# Shaping a minibinder against a DUF6978 protein

Our target was a DUF6978 family protein from Lactobacillaceae. The site spanned several strands and their neighbouring loops, a surface rich in lysine, arginine and histidine.

Here is the target: MEQTLTQMINDLKKLITNNPDLIELPQHGQKICNHATSNSYEYLVDFTRNGHKVKKFTLQLRDGVNKSQVLIRLDVIGPEHSNPHGNYDYSDKVILTPHIHFADFPDYGVKVAFNLDDPYVKMGLIGDDLDNTKKIVQEFLKKINVANRLSLNIFDPEETSLNV

And here is the starting minibinder, 82 residues long and strongly acidic: DDVFRFKDFDDTYTFRYADDGTWEYYEDDDGEWEAVELEYDEEEDAFYYYDLDDDDGWEWLIEKGDDGVTFDELLALYLAHQ

The two are predicted to dock like this:
């Protein structure tokens, strides 16, 4: 189980297939699910914007066959996460967004959230990058090894205007 | 009242079908139930809700792949009140 999760998370050359030229980010109230494949596995790559009074923005990678299995989830904006008690560095800590979860984290899986600057995370997001939605998306696609990420245009309907 | 609650990681969603025949959402900030419209989209196999007091439009809530047990219970209740 954990070996398979790690294989999927680290799987190289995932290709987004449902929209070969475009990643369209959701407007408020939407979840957009993209399909990705490799030689070994199928995936879903989700972008969600929702939240009635507190806005939420989430990016995640899921198993494309067992669709309830989240592999990586990045919560850019949203509620804080309380880490469970256990034998790891962030035991019992409250982790504000942005934070990230990994399904293959030993013993705890997605129950533990990490700050983005944690050495475990290994993403290229720093300081002011968190104000750049398109960069966040590209770094997430890079983290999950989407090989065709540079051929995809990213359109964010909320960066050009308010809700029209 | 049939009350349904589910959690998506750190997000909690609480809904009920009230005695007056309306769907309601529990707003944690106010501690009160607020009237909503609830709609099932067969093509996406997903639910959306609309807060009647808010102009934010329809919001995605849950799809079949997320929490199958909670989804099936919500769908059964929704269809019972069509």
């Amino acid at each position: 189980m954990e070996q398979t999760l790690t294989q999927m998370i680290n799987d190289l050359k995932k290709l987004i297939t449902n929209n070969p030229d475009l990643i369209e980010l959701p407007q408020h109230g939407q979840k957009i699910c993209n399909h990705a494949t490799s030689n070994s596995y199928e995936y879903l790559v989700d972008f969600t914007r929702n939240g009635h009074k507190v806005k939420k923005f989430t990016l995640q990678l899921r198993d494309g066959v067992n669709k309830s299995q989240v592999l990586i989830r990045l919560d850019v904006i949203g509620p804080e996460h309380s880490n469970p008690h256990g034998n790891y560095d962030y035991s019992d800590k409250v982790i504000l967004t942005p934070h990230i979860h990994f399904a293959d984290f030993p013993d705890y899986g997605v129950k533990v959230a990490f700050n983005l600057d944690d050495p475990y995370v290994k993403m290229g997001l720093i300081g002011d990058d968190l104000d750049n939605t398109k960069k966040i998306v590209q770094e997430f696609l890079k983290k999950i090894n989407v090989a065709n990420r540079l051929s995809l245009n990213i359109f964010d309907p909320e960066e050009t205007s308010l809700n029209v | 009242d049939d009350v349904f609650r589910f959690k998506d990681f750190d997000d909690t969603y609480t809904f009920r079908y009230a005695d007056d025949g309306t769907w309601e959402y529990y707003e944690d900030d106010d501690g009160e139930w607020e009237a909503v419209e609830l709609e099932y989209d067969e093509e996406e196999d997903a639910f959306y809700y609309y807060d009647l007091d808010d102009d934010d439009g329809w919001e995605w809530l849950i799809e079949k792949g997320d929490d199958g047990v909670t989804f099936d219970e919500l769908l059964a209740l929704y269809l019972a009140h069509q």

Every structure and outcome here was computed from a structural model, so treat them as plausible predictions that no experiment has verified.

At the start, binder F9 lay against target V70, R73, H101 and V110. The binder's sixth strand paired its backbone, at W60, with target G29. Around these contacts, acidic binder residues formed salt bridges with target K31, K53, K56, R62 and R73. In each round, we compare a variant with the best design so far, which I'll call the reference.

## The target's K53 loop and the surface around H101

Round 1 made the binder swap E34D, which was predicted to bind about as well as the reference. On the fourth strand, the glutamate had only grazed target H52 and K53, and the shorter aspartate made no lasting contact. There was apparently little to lose, and the starting design remained the reference.

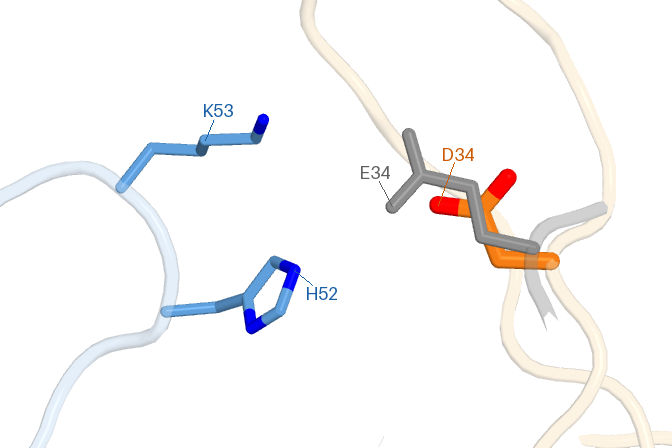
E34D near target H52 and K53, with the old side chain in gray, the new one in orange and target residues in blue. The close-ups each come from a single predicted structure, whose polar contacts are dashed; the text follows the consensus of the predictions, so the two can differ.

When round 2 applied D10S, E27Y and W60Q, predicted binding went down sharply. Binder D10, in a loop, had touched target P79 and hydrogen-bonded to H81. Binder E27, on the third strand, had leaned on target K53, while binder W60 had covered target Q30, K31 and T48. The variant could not be placed reliably, and we cannot say which swap was responsible.

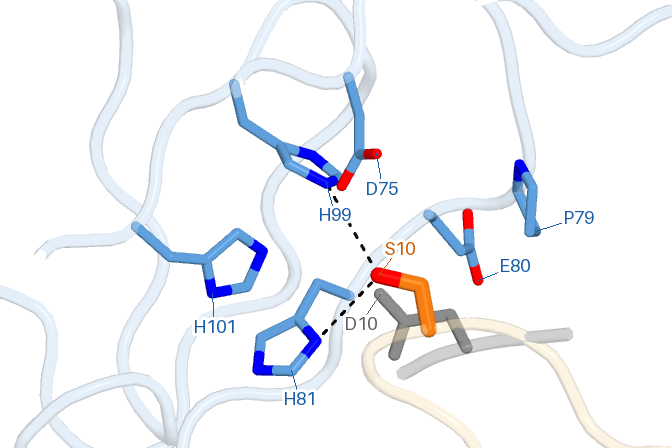
D10S among target D75, P79, H81 and their neighbours.

Round 3, F9D, came out as strongly affinity-reducing in the prediction. The binder's loop phenylalanine had nestled among target V70, R73, H101 and V110; with aspartate, no dependable binding arrangement emerged. You might expect an acid to suit the arginine, but the valines offer nonpolar surface, which a ring probably covers much better than a small charged group.

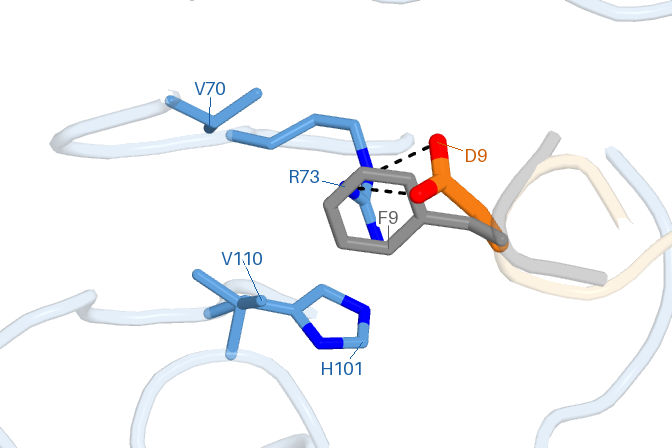
F9D with target V70, R73, H101 and V110.

## Around target G29 and K31

Versus the reference, round 4's D66Q was predicted to bind better. This binder loop position gave up a salt bridge with target K31 and instead brushed target R62, K67 and S68. Packing also disappeared between binder W60 and target T48, and between binder E63 and target K31. Those contacts don't explain the gain, but D66Q was carried forward into a new reference.

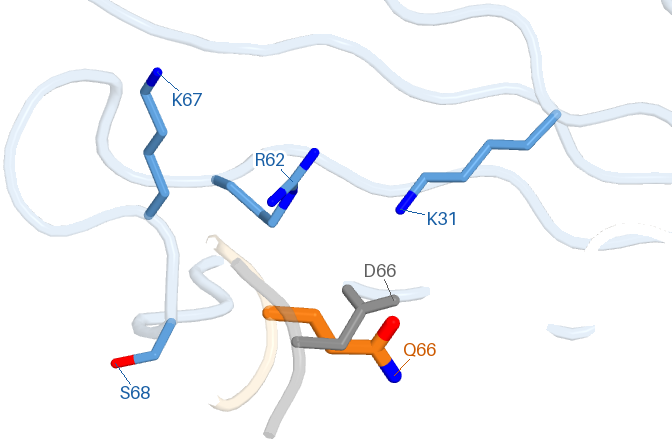
D66Q with target K31, R62, K67 and S68.

With Y49F, E59N and W60Y applied in round 5, computed binding went down. Binder Y49, on the fifth strand, had rested on target H52. On the sixth, E59 had hydrogen-bonded to target H28 and the backbone of G51 and H52, while binder W60 had met target G29 and K31. The variant's placement was uncertain. Asparagine may be too short for the glutamate's bonds, though that swap was not isolated.

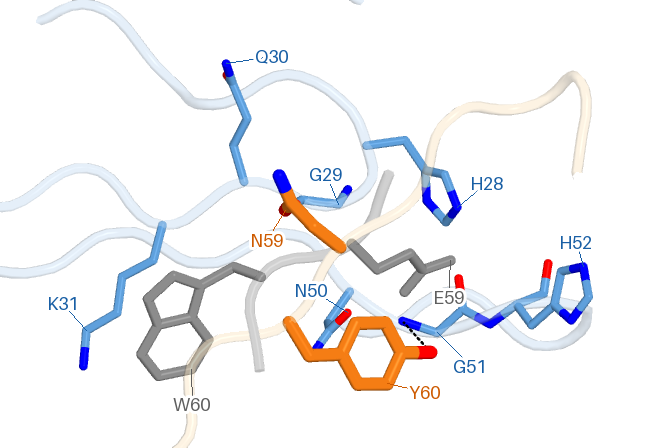
E59N and W60Y with target H28, G29, K31, G51 and H52.

## The binder's loops at positions 9, 58 and 65

The prediction for round 6, F9N, was strongly affinity-reducing. The ring's fit against target V70, R73, H101 and V110 gave way to an unresolved complex. Asparagine is neutral, so charge alone was unlikely to explain round 3. Both swaps removed a large hydrophobic side chain.

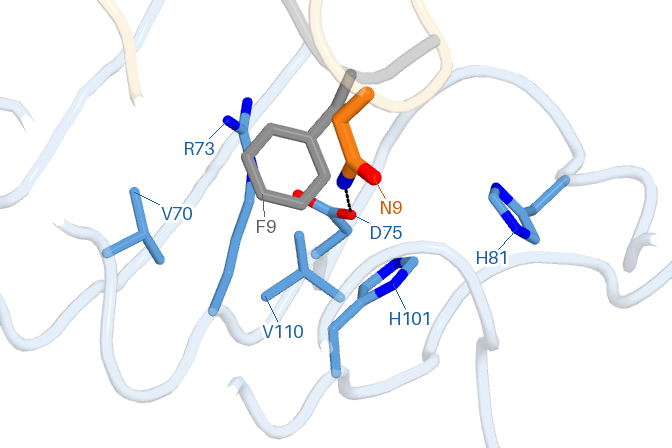
F9N amid target V70, R73, D75, H81, H101 and V110.

Compared with the reference, round 7's F9L and W58Y were predicted to bind far worse. Binder F9 had occupied its usual patch, while binder W58, in a loop, had only skimmed target H28 and G29. No trustworthy pose emerged afterwards. Leucine is hydrophobic but lacks a flat aromatic face; that might matter, although the loss could equally have come from W58Y.

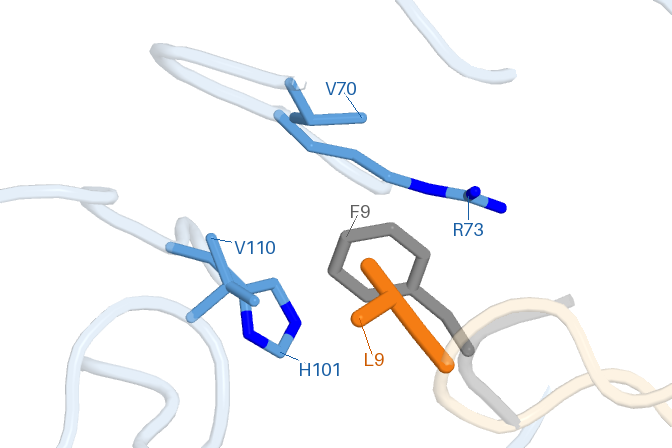
F9L beside target V70, R73, H101 and V110.

When round 8 introduced F9E, Y13Q and G65R, modelled binding fell steeply. Besides the ring contacts of binder F9, the reference had a hydrogen bond from Y13, on its second strand, to target K56, and a backbone pairing between its loop residue G65 and target S68. The variant's contacts could not be assigned. The loss fitted the earlier position 9 results, but any of these swaps could have contributed.

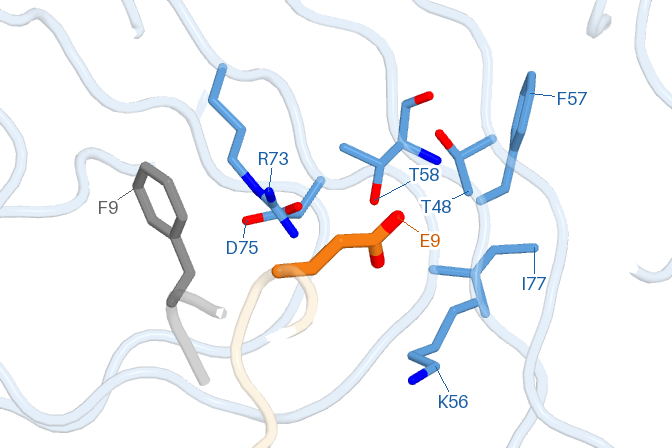
F9E, with the variant laid onto the earlier design's pose, near target K56, R73, D75 and I77.

Round 9 combined D10Q, D56Y and W60Y, and was computed to be affinity-reducing. Binder Q10 still touched target H81 but lost the hydrogen bond to it and the contact with P79. It also removed a like-charge pairing with target D75, yet the combination lost ground. Binder Y56, in a loop, kept target H52 but let go of H28. Binder Y60 retained its contacts and added a hydrogen bond to target K31, while binder D11 stopped packing against target K56. The scattered losses plausibly outweighed that new bond.

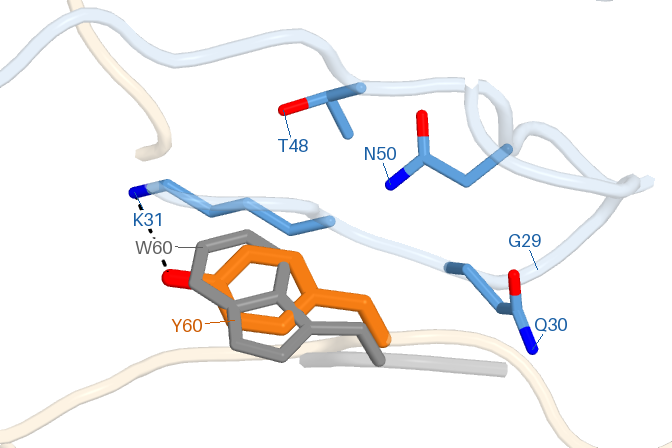
W60Y with target G29, Q30, K31, T48 and N50.

Against the reference, round 10's W58F was predicted to bind far worse. The tryptophan had made only glancing contact with target H28 and G29, yet the variant had no convincing placement. The contacts don't account for this; perhaps the larger ring supported the binder's own loop. It also warns us against blaming round 7 on leucine alone.

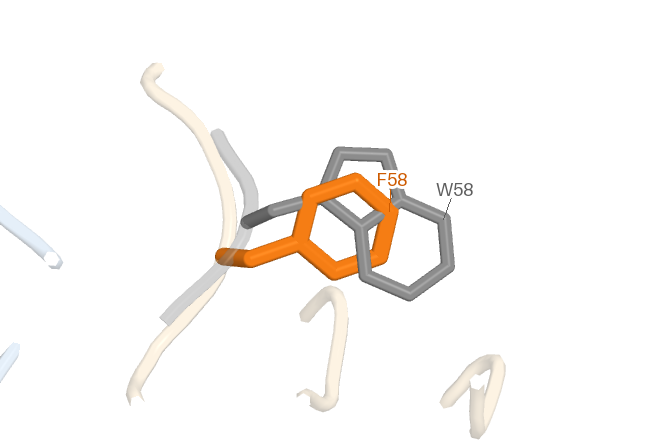
W58F, with the variant laid onto the earlier design's pose and no target residue close enough to draw.

With D10Y applied in round 11, expected binding dropped a long way. The aspartate had sat against target P79 and hydrogen-bonded to H81, despite the nearby negative charge of target D75. With tyrosine, the binding mode was undetermined. A bulky ring may simply not fit where a short polar group did.

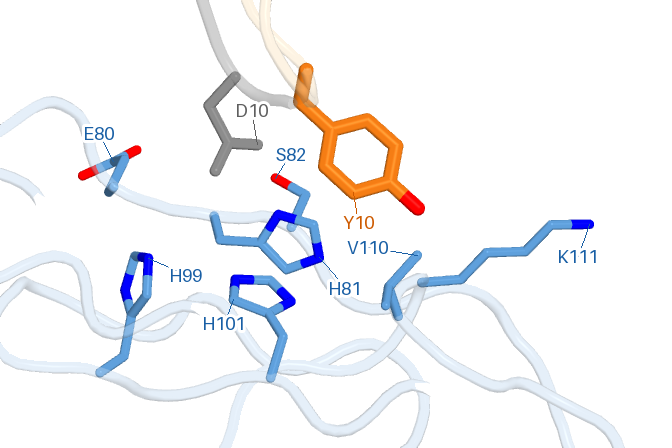
D10Y near target E80, H81, H99, H101 and V110.

Round 12, G65R alone, was affinity-reducing in the model. The glycine's backbone hydrogen bond with target S68 dwindled to a light touch, although binder Y13 gained a hydrogen bond to target N50. Glycine allows backbone shapes that other residues resist, which this loop may have needed. The reference still carried only D66Q.

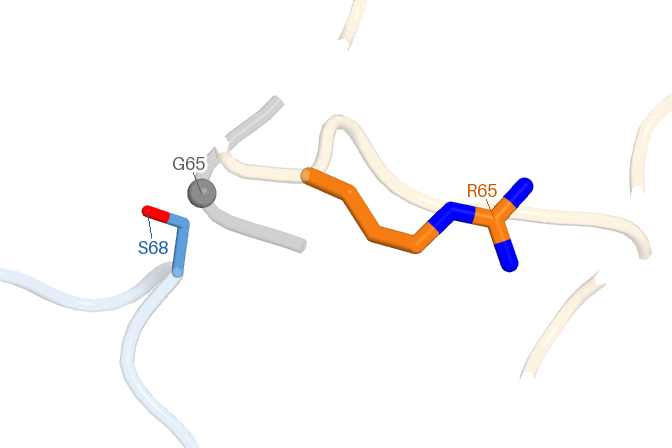
G65R beside target S68, with the old binder laid onto the new pose.

## The binder's sixth strand and the surrounding polar contacts

Versus the reference, round 13's Y26E and W60F were predicted to bind far better. Binder position 26, on the third strand, had no persistent target contact before or after. Binder F60 kept the pairing with target G29 and the packing against K31, adding contact with Q30 and a backbone hydrogen bond to N50. Binder E27 gained a salt bridge with target K56 and hydrogen bonds to the backbone of target H52 and K53. The smaller ring may have let the surfaces settle together, or Y26E may have repositioned its neighbour. Both swaps entered the reference.

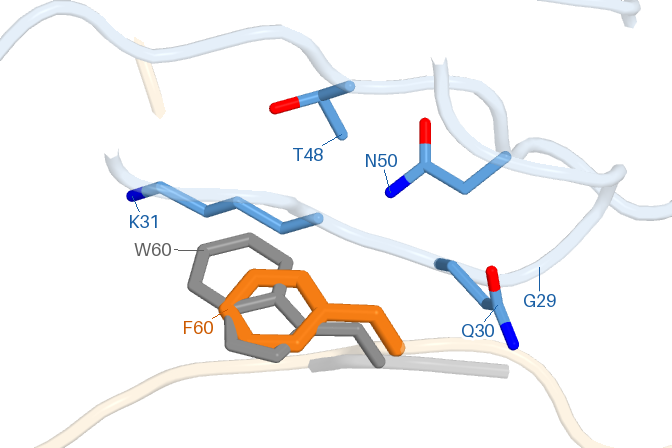
W60F with target G29, Q30, K31, T48 and N50.

When round 14 applied F60S, predicted binding went far down. Serine preserved the backbone bonds to target G29 and N50, and even added a hydrogen bond to G29, but the packing against target Q30 and K31 vanished. Elsewhere, binder E27 and D56 picked up contacts with target G51 and H28 respectively, while binder Y13 lost its bond to target K56. The likely lesson is that backbone pairing needed a ring's packing alongside it.

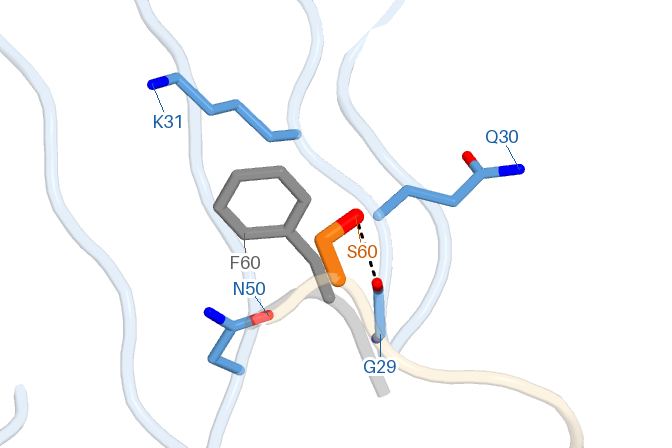
F60S beside target G29, Q30, K31 and N50.

Round 15, D10N with E63K, was modelled as strongly affinity-reducing. Binder D10 had hydrogen-bonded to target H81, and binder E63, on the sixth strand, had formed salt bridges with target K31 and R62. No reliable complex emerged. A lysine facing those positive charges would probably be repelled, but we cannot separate its effect from that of D10N.

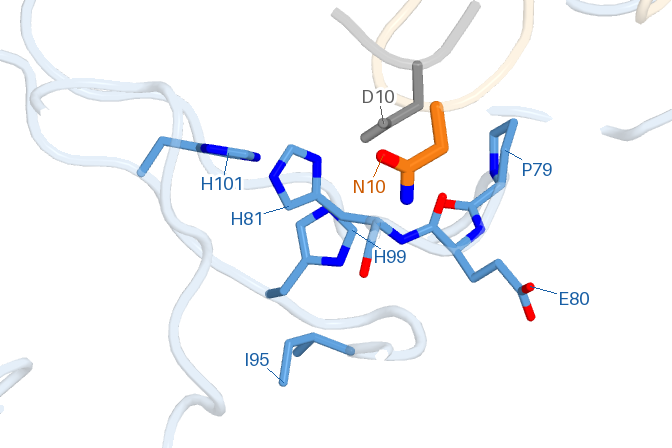
D10N, with the variant laid onto the earlier design's pose, near target P79, H81, H99 and H101.

Relative to the reference, round 16's D10L, Y48W and Y49L were expected to bind far worse. Leucine cannot make the side-chain hydrogen bond that binder D10 had offered target H81. Binder Y48 and Y49, on the fifth strand, had lightly touched target G29 and H52 respectively. With the new pose in doubt, a lost bond and a disturbed binder sheet both remained possible causes.

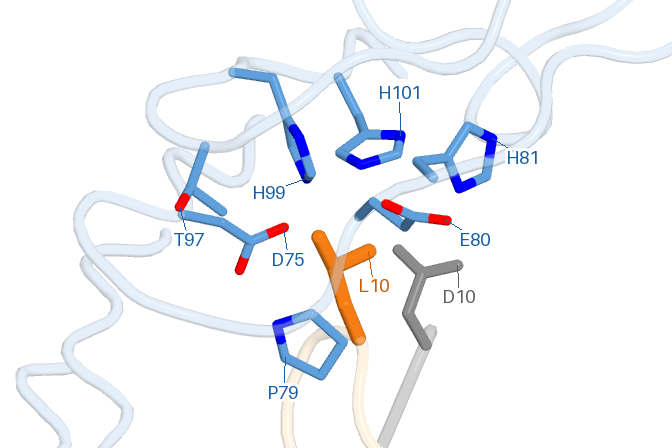
D10L, with the variant laid onto the earlier design's pose, near target D75, P79 and H81.

With K7E, E34D and E59Q applied in round 17, predicted binding went up. Binder position 7, on the first strand, made no sustained contact either way, though a negative charge may suit this basic site. Binder D34 kept the salt bridge to target K53 that E34 had by then acquired, but lost a hydrogen bond to target H52. Binder Q59 preserved hydrogen bonds to target H28 and G51, while its packing shifted from G29 and H52 to G51.

Elsewhere, binder Y25 met target K53, and binder Y49 and D56 gained hydrogen bonds to target H52 and H28 respectively. Binder E27, D28 and D30 each lost an interaction. No single swap can claim the gain, and all three were carried forward.

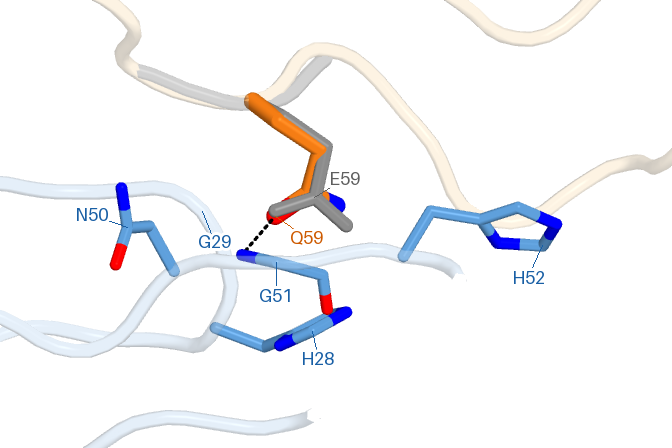
E59Q with target H28, G29, N50, G51 and H52.

Round 18, F60K, was predicted to be strongly affinity-reducing. The phenylalanine had rested against target K31 while its backbone bonded to target G29 and N50. The lysine variant found no well-defined position and was not kept. It removed the ring and probably set a positive charge beside the target's own lysine.

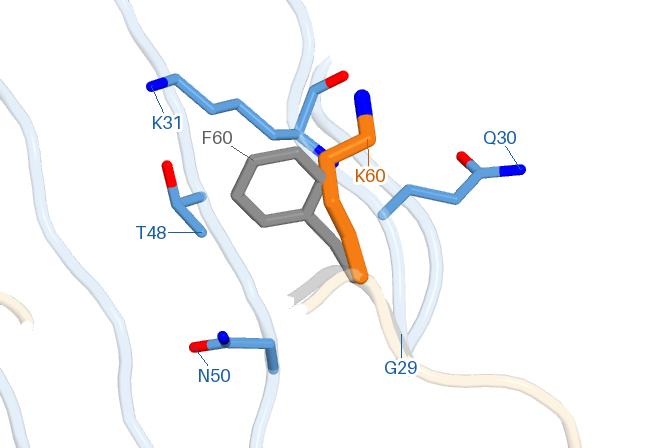
F60K, with the variant laid onto the earlier design's pose, near target G29, Q30, K31 and N50.

## The whole interface

The best design overall came from round 17. It carried K7E, Y26E, E34D, E59Q, W60F and D66Q, had a confidently modelled interface, and was predicted to bind far better than the start.

Here is its sequence: DDVFRFEDFDDTYTFRYADDGTWEYEEDDDGEWDAVELEYDEEEDAFYYYDLDDDDGWQFLIEKGQDGVTFDELLALYLAHQ

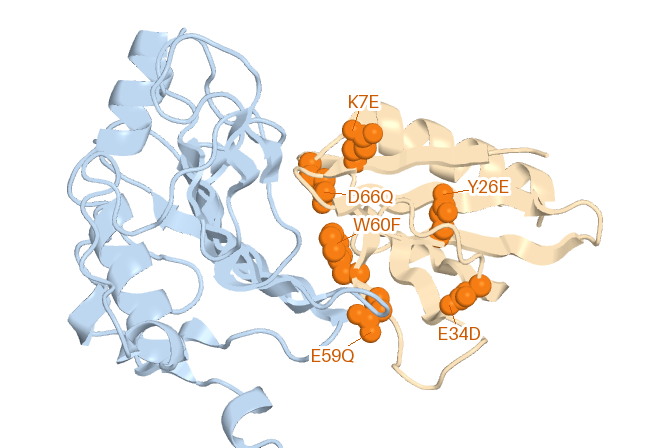
The final complex, with the target in pale blue, the binder in pale orange and side chains that differ from the start as orange spheres.

So what did this target want? The predictions favored two aromatic anchors: binder F9 against target V70, R73, H101 and V110, and binder F60 against target K31, on a strand paired with target G29. They also favored keeping binder W58, despite its slight contact, and the flexible binder G65 beside target S68. Aspartate remained the preferred residue at binder position 10, next to target H81, although only tyrosine was tried there alone.

Around those positions, the favored design met the target's positive charges with acids, including binder D8, D11, E27, D34 and E63. Not every position needed a charge: glutamine served at binder 59 and was preferred over aspartate at 66. The predictions argued against small polar or charged replacements for either anchor, a bulky ring at position 10, arginine at 65 and, less certainly, a positive charge at 63.